# Interface edits in a minibinder against a bacterial N-acetyltransferase domain-containing protein

The target is a bacterial N-acetyltransferase domain-containing protein.

Target sequence: MNYKIIRLTDNPALKEQAAQWFHEKWNIPLAAYMESMEACLTDKSPVPQWYLAIENNRIIGGLGVIENDFHNRKDLTPNVCAVYIEQDKRGNGIAGALLDYVCADMKEKGIDALYLLTDHTAFYERYGWEFFCMVQGDGEPELSRMYVHRG

Starting binder sequence: MKGKFSPEQKEAIAKTFAIKFLSLPPKDREEFYENMESKLKKQGLSDEEADEVISLVARKLLGKRPNQ

Computed backbone of the complex, before any changes:
Amino acid sequence: MNYKIIRLTDNPALKEQAAQWFHEKWNIPLAAYMESMEACLTDKSPVPQWYLAIENNRIIGGLGVIENDFHNRKDLTPNVCAVYIEQDKRGNGIAGALLDYVCADMKEKGIDALYLLTDHTAFYERYGWEFFCMVQGDGEPELSRMYVHRG
Amino acid sequence: MKGKFSPEQKEAIAKTFAIKFLSLPPKDREEFYENMESKLKKQGLSDEEADEVISLVARKLLGKRPNQ
Repeated sequence: MNYKIIRLTDNPALKEQAAQWFHEKWNIPLAAYMESMEACLTDKSPVPQWYLAIENNRIIGGLGVIENDFHNRKDLTPNVCAVYIEQDKRGNGIAGALLDYVCADMKEKGIDALYLLTDHTAFYERYGWEFFCMVQGDGEPELSRMYVHRG
Repeated sequence: MKGKFSPEQKEAIAKTFAIKFLSLPPKDREEFYENMESKLKKQGLSDEEADEVISLVARKLLGKRPNQ
């Protein structure tokens, strides 16, 4: 498997393609991704940032780093969000590679802890993430699992 | 109209709209999102305030799965 991991700040021409891809995977409005990606390209802040795995000009996976993934623990920031791998590419370690890349990039920028809210169990532990606490997503009746990765 | 809604009020309105958006079936979400400006203005927000709230809604929606 021959793919590259890139960050959007280094590849601004990919903004529209990336926003459309995330929109299709998550059913969140295209405009929301476009606004975050514009901020990524125009702000000097390390957050927001968006990351893609690309094989032969096809986006095969991606994730973002944002301030808060719509939950009540505003002190647990920044958040890794929107982790998605194309179904035909799963089981090849791409999610782990993306997570490792993001953790290294954020550490270089002075961000030593990343948080990830999920309903998955036993998945993120494989990539060095540690269960931290239960958190309530805004508007959700049930708690979800917050994981932390410390660099 | 400037300062009619406090930052805290705009945040609360944005949270309410984001929660409502996520409660909708996927087929109804685009229309709801396109109509947000009109709904916010009917609640008394200025053009600038409505734009701010829509931006806050957009940031809240990132990363959520529609499987709740």

All structures and binding effects described here are computed, not measured.

## The binder's helices and C-terminal loop

In comparison to the starting design, the candidate carrying Ile19→Phe/Ser55→Ala/Leu62→Met shows a large loss of predicted affinity. Originally, binder Ile19 rests against target Phe70, Asp138 and Gly139, binder Ser55 hydrogen-bonds to target Glu35, and binder Leu62 lies against target Ala32, Tyr33 and Trp50. The edits remove the serine hydroxyl and reshape both hydrophobic side chains. The candidate cannot be placed reliably on the target, and the loss cannot be assigned to any one edit. The starting design remains the working design.

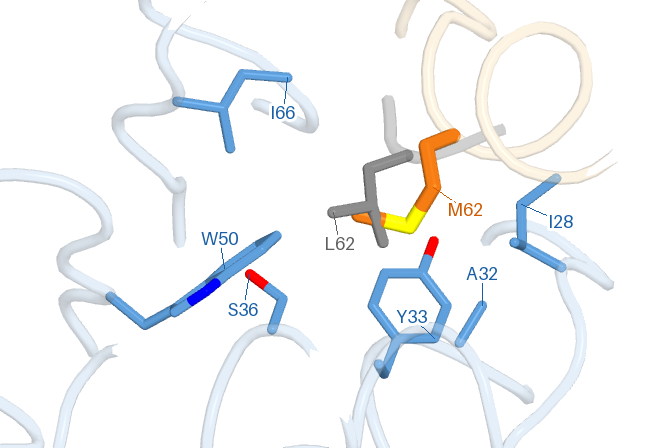
Leu62→Met near target Ala32, Tyr33, Trp50 and Ile66, with the old side chain in gray, the new one in orange and target residues in blue. In every panel, a dashed line is a polar contact in that particular model; the text follows the consensus of the predictions, so the two can differ.

The Glu11→Met/Arg59→Lys/Arg65→Trp change seems to hurt predicted binding badly. Binder Glu11 only grazes target Lys74, and binder Arg59 has no lasting partner, whereas Arg65, in the binder's loop, lies against target Trp26. Replacing that flexible, charged side chain with a rigid indole is a plausible cause, but the new binding mode is too uncertain to confirm it.

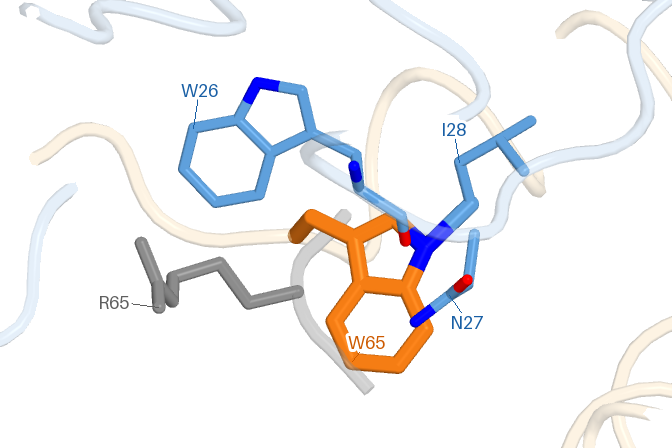
Arg65→Trp beside target Trp26, Asn27 and Ile28.

For Leu61→Tyr/Pro66→Ile, predicted binding is sharply down. In the working design, Leu61 meets target Ile28 and Pro29, and binder Pro66 meets target Trp26. Tyrosine brings a larger ring with a polar tip to a nonpolar contact, while isoleucine removes proline's constraint on the loop. Either could disturb the fit, and no dependable complex emerges to distinguish them.

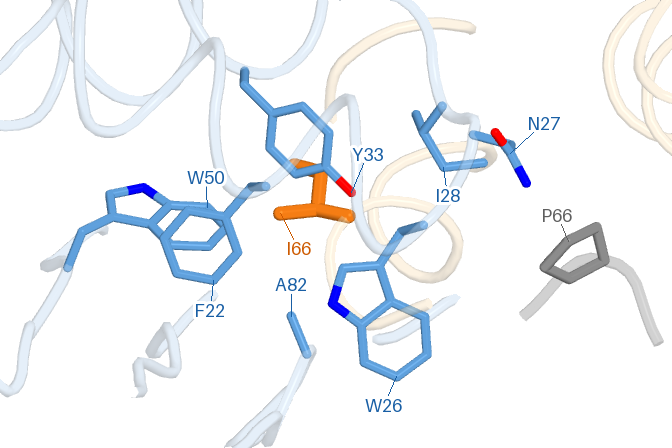
Pro66→Ile near target Trp26, Asn27 and Ile28, with the candidate superimposed on the earlier design's pose.

Relative to the working design, the binder carrying Tyr33→Phe/Ala58→Glu/Lys64→Leu shows a large loss of computed affinity. Beforehand, binder Tyr33 touches target Pro29, binder Ala58 touches target Ala32, and binder Lys64 lies along target Phe70 while forming a salt bridge with target Glu140. The new contacts cannot be established. Removing the lysine's charge and adding a carboxylate near target Glu35 may both be unfavorable on this acidic surface.

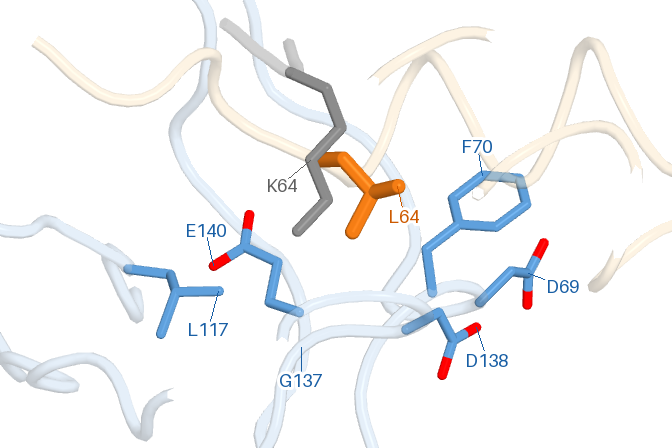
Lys64→Leu among target Asp69, Phe70, Asp138 and Glu140.

## Helix 3 and the target surface around Ala32 and Glu35

The Leu62→Ile/Asn67→Arg change is predicted to help. On helix 3, binder Ile62 keeps the leucine's contacts with target Ala32, Tyr33 and Trp50 and also reaches target Ile66. Binder Asn67 has no regular partner, but arginine there forms a salt bridge with target Asp119. Elsewhere, binder Arg29 gains a hydrogen bond to the backbone of target Asn27, and binder Leu61 loses contact with target Pro29. Fuller hydrophobic packing and the new charge pair could each contribute. Both edits enter the working design.

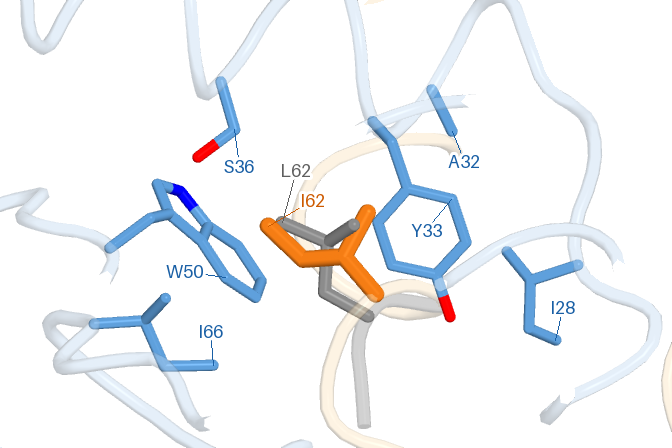
Leu62→Ile among target Ala32, Tyr33, Trp50 and Ile66.

The prediction for Ala58→Asn is that binding is up. The asparagine retains alanine's contact with target Ala32 and adds a hydrogen bond to target Glu35, suggesting that a neutral donor suits this site. Binder Tyr33 also reaches target Ala31, and binder Lys64 hydrogen-bonds to the backbones of target Asp69 and Phe70. In exchange, binder Arg29, Arg65 and Arg67 lose their respective interactions with target Asn27, Leu117 and Asp119. The gain belongs to this one edit, although it may partly act through those shifts. Asn58 is carried forward.

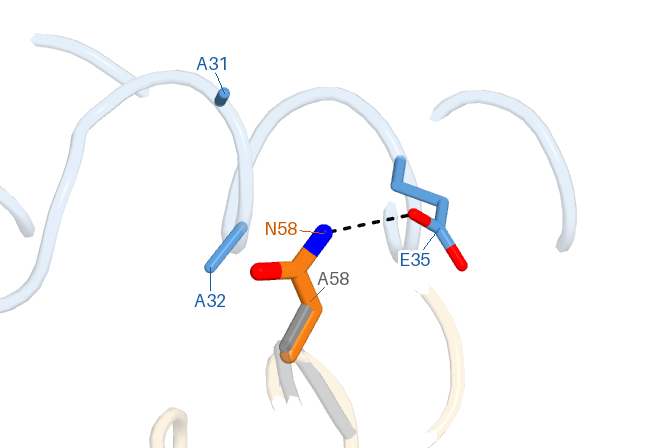
Ala58→Asn beside target Ala31, Ala32 and Glu35.

Compared with the updated working design, the candidate carrying Ala18→Ile/Ser55→Tyr shows a steep fall in predicted affinity. Binder Ala18 sits against target Phe70, and binder Ser55 donates a hydrogen bond to target Glu35. Both replacements are much larger, and tyrosine holds its hydroxyl far from where serine does. Crowding is a reasonable inference, though there is no reliable structure to show it.

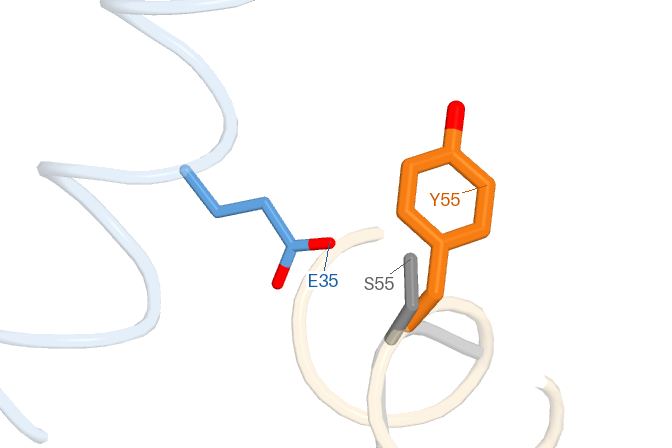
Ser55→Tyr beside target Glu35.

The Tyr33→Phe/Ser55→Arg/Asn-for-arginine edit at position 67 (Arg67→Asn) seems to hurt modelled binding severely. Binder Phe33 keeps contact with target Pro29 but not with target Ala31. Despite its charge, binder Arg55 merely leans on target Glu35, without the serine's hydrogen bond. Binder Arg67, which pairs with target Glu140 in the working design, gives way to an asparagine with no steady partner. Each edit thus removes an interaction, and their costs cannot be separated.

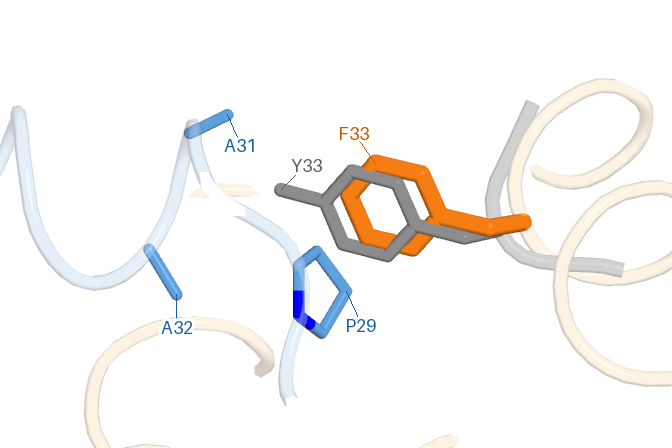
Binder Tyr33→Phe beside target Pro29, Ala31 and Ala32.

## Helix 1 and the loop, near target Phe70 and Trp26

For Ile19→Gln, computed binding is down. The glutamine still touches target Phe70 and Gly139 but loses target Asp138, and binder Lys64 gives up its hydrogen bonds to the target backbone at Asp69 and Phe70. A new contact between binder Gln68 and target His120 does not make up the difference. A branched hydrocarbon probably suits the neighboring aromatic ring better than a polar amide does.

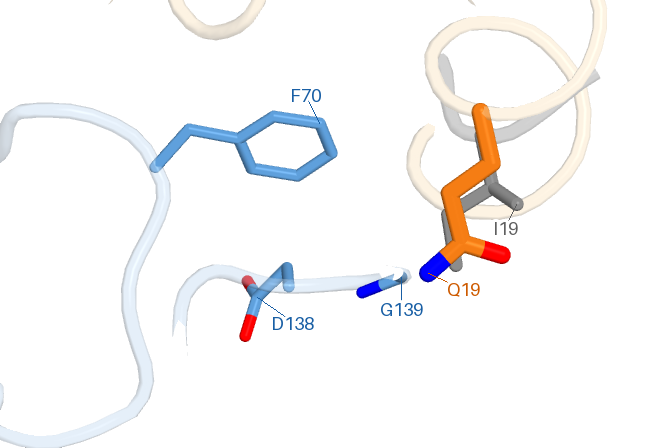
Ile19→Gln beside target Phe70, Asp138 and Gly139.

Against the working design, the binder carrying Pro66→Ser shows essentially no change in predicted affinity. Proline rests on target Trp26, whereas serine only brushes it and nearby residues. Binder Lys64 trades its hydrogen bonds to the target backbone for one from its own backbone to target Asp69, and binder Arg67 loses its salt bridge with target Glu140. Meanwhile, binder Pro26 and Arg29 engage target Asn27. These exchanges appear to balance, and the working design keeps Pro66.

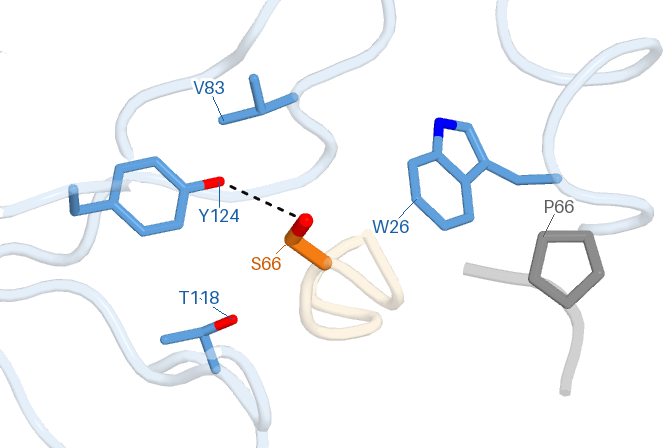
Pro66→Ser near target Trp26, Val83, Thr118 and Tyr124, with the old binder superimposed on the new pose.

The Ala18→Val/Arg65→Gly change is expected to hurt binding. Valine preserves the contact with target Phe70. In the working design, Arg65 lies against target Trp26 and forms a salt bridge with target Asp119, while glycine retains only a glancing contact with the tryptophan. Binder Lys64 also loses its hydrogen bond to target Phe70, and binder Arg67 its pairing with target Glu140. The contacts point to a less firmly held loop, although a cost from valine is not excluded.

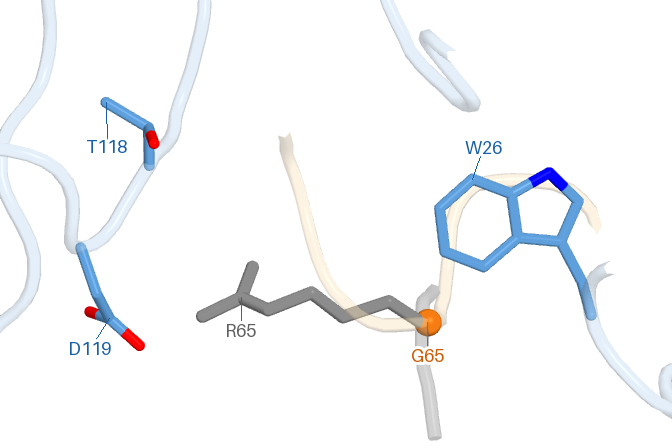
Arg65→Gly near target Trp26, Thr118 and Asp119.

With Ile19→Ala, predicted binding is far down. Isoleucine spans target Phe70, Asp138 and Gly139, but alanine's methyl group scarcely reaches the phenylalanine and glycine. Binder Lys64 again loses its hydrogen bonds to the target backbone. Taken with the milder loss for glutamine, this suggests that both bulk and nonpolar character matter at position 19 in the present working design.

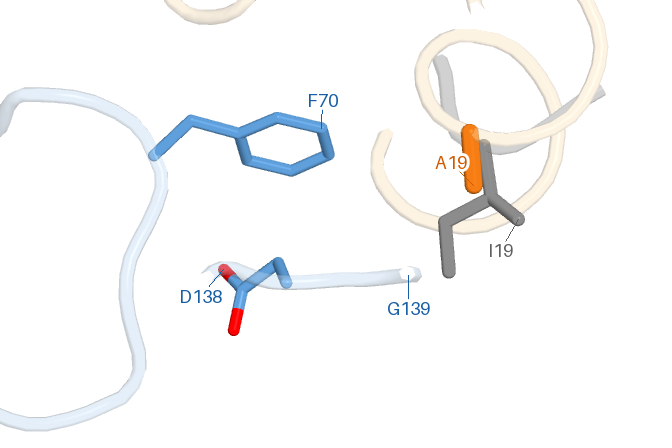
Ile19→Ala beside target Phe70, Asp138 and Gly139.

In comparison to the working design, the candidate carrying Lys15→Arg/Arg29→Thr/Leu61→Met shows a gain in predicted affinity. Binder Arg15 keeps the lysine's contacts with target Phe70 and Asp138 and adds a salt bridge to the aspartate. The flexible binder Met61 reaches target Pro29 as well as Ile28, restoring a contact that leucine has lost. Binder Thr29 gives up only a faint contact with target Asn27.

In the loop, binder Lys64 settles against target Asp69 but loses its hydrogen bond to target Phe70, and binder Arg65 loses its salt bridge with target Asp119. Arg15 and Met61 are plausible sources of the gain, although neither is tested alone. All three edits are carried forward.

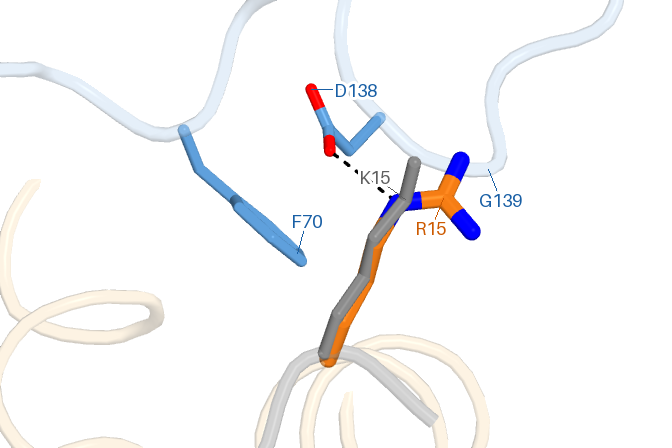
Lys15→Arg beside target Phe70, Asp138 and Gly139.

The Ile19→Ala/Asn58→His/Pro66→Gly change seems to make little difference to predicted binding. Binder Ala19 touches target Phe70 but loses target Asp138 and Gly139. Binder His58 preserves the interactions with target Ala32 and Glu35 and adds target Ala31. Binder Gly66 exchanges proline's contact, by now with target Asn27, for a backbone hydrogen bond to target Asp69, while binder Lys64 moves from that aspartate to target Trp26 and Ile28. Since Ile19→Ala alone is very costly in the preceding working design, either its companion edits or the newer background presumably compensates. The edits are not retained.

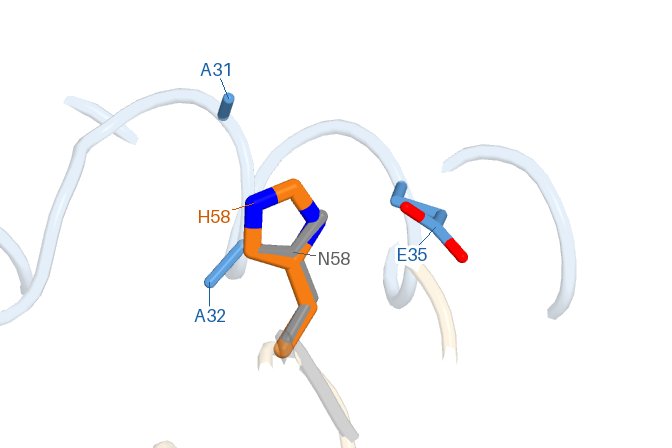
Asn58→His beside target Ala31, Ala32 and Glu35.

## The junction of helix 3 and the loop

For Ala18→Lys/Leu22→Met/Lys64→Glu, modelled binding is sharply down. All three original residues contact target Phe70, and binder Lys64 also hydrogen-bonds to the backbone of target Asp69. The candidate has no well-defined placement. A long, charged side chain at position 18 may fit poorly against the ring, while glutamate at 64 cannot replace lysine as a donor and may be repelled by nearby target carboxylates.

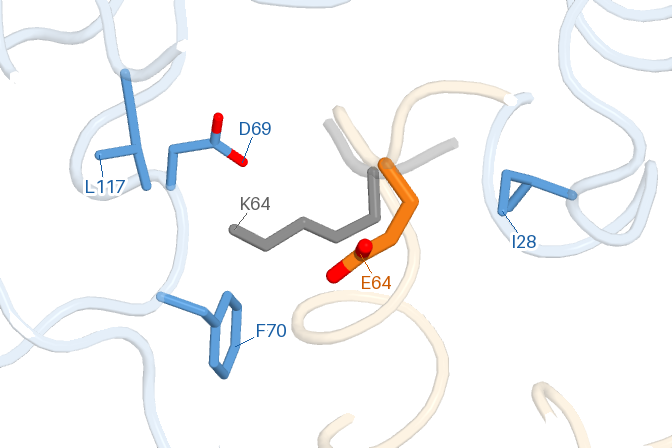
Lys64→Glu among target Ile28, Asp69, Phe70 and Leu117.

Relative to the working design, the binder carrying Ala18→Gly/Ile62→Leu/Gly63→Phe shows a large loss of expected affinity. Glycine at 18 removes the methyl group facing target Phe70 and may loosen helix 1. Leucine at 62 restores the starting residue, which lacks the contact with target Ile66. Binder Gly63 skims target Ile66, Asp69, Cys81 and Ala82, so a phenyl ring may find no room there. Without a trustworthy complex, these explanations remain tentative.

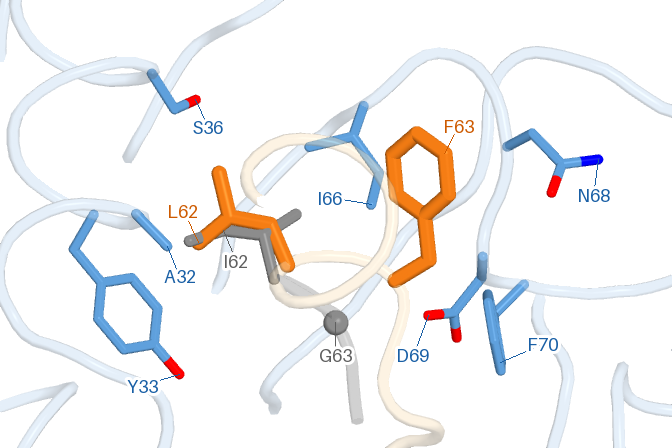
Ile62→Leu/Gly63→Phe near target Ala32, Tyr33, Ile66, Asp69 and Phe70.

The Leu22→Phe/Lys60→Gln/Pro66→Arg change is predicted to hurt greatly. Binder Phe22 and Gln60 both stay on target Phe70, and the new ring also reaches target Ile28, but binder Arg66 leaves target Asn27 and finds no lasting partner. Binder Lys64 rearranges its hydrogen bonding with target Asp69 and gains a salt bridge with target Glu140. Meanwhile, binder Met61 loses target Ile28 and binder Ile62 loses target Trp50. The added contacts may therefore come at the expense of more valuable packing by helix 3.

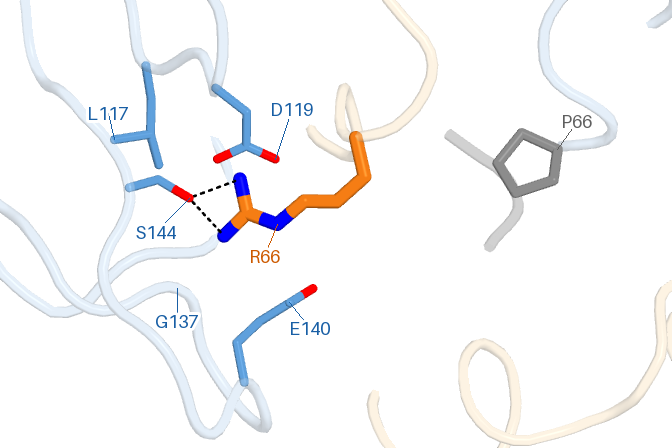
Pro66→Arg near target Leu117, Asp119 and Glu140, with the old binder superimposed on the new pose.

The prediction for Arg59→Glu/Ile62→Asp/Lys64→Gly is that binding is far down. Binder Arg59 lightly touches target Glu35 and Asn68, so glutamate there may be repelled. Aspartate at 62 would put a charge against the largely nonpolar patch of target Ala32, Tyr33, Trp50 and Ile66. Glycine at 64 removes the side chain that engages target Asp69 and Phe70. Any of these could matter, and no bound arrangement is predicted with confidence.

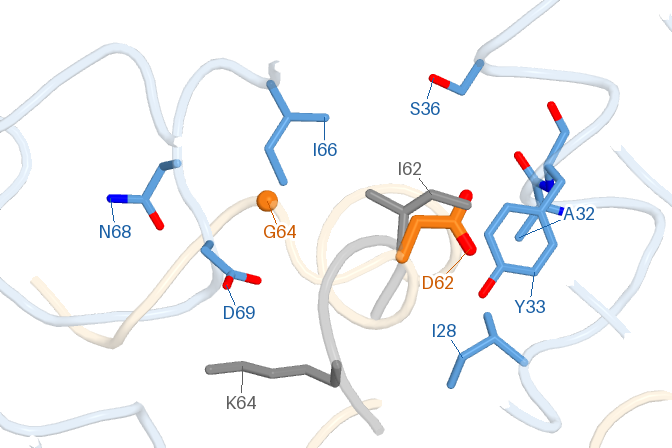
Ile62→Asp/Lys64→Gly near target Ala32, Tyr33, Ile66 and Asp69, with the candidate superimposed on the earlier design's pose.

## The interface as a whole

The best design overall carries Lys15→Arg/Arg29→Thr/Ala58→Asn/Leu61→Met/Leu62→Ile/Asn67→Arg. It is predicted to bind far better than the starting design, and its interface is modelled with confidence.

Final binder sequence: MKGKFSPEQKEAIARTFAIKFLSLPPKDTEEFYENMESKLKKQGLSDEEADEVISLVNRKMIGKRPRQ

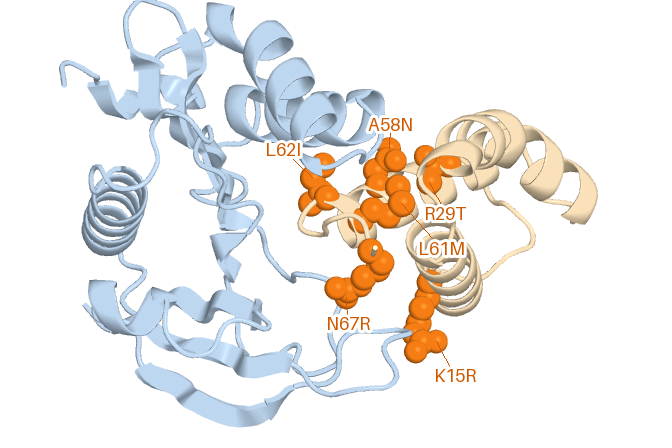
The final complex, with the target in pale blue, the binder in pale orange and the side chains that differ from the start as orange spheres.

The predictions favor a binder that covers two hydrophobic areas. At the end of helix 3, isoleucine at 62 fits against target Ala32, Tyr33, Trp50 and Ile66, while methionine at 61 covers target Ile28 and Pro29, helped at the proline by binder Phe21 and Tyr33. Around target Phe70, the favored binder residues are a small Ala18, a bulkier aliphatic Ile19 and Leu22, and the long side chains of Arg15, Lys60 and Lys64.

Around this packing, the predictions favor donors and positive charges matched to the target's acidic residues. Binder Ser55 and Asn58 hydrogen-bond to target Glu35, binder Arg15 and Arg67 pair with target Asp138 and Glu140, respectively, and binder Lys64 reaches the backbone of target Asp69. Binder Arg65 holds the loop against target Trp26, while position 66 tolerates serine.

The predictions argue against acidic residues at binder positions 58, 59, 62 and 64, large side chains at 18, 55 and 63, replacing Lys64 or Arg65, and making Ile19 smaller or polar without compensation. Only positions 19, 58 and 66 are tested by single edits, so the other preferences are inferred from combinations and are less certain.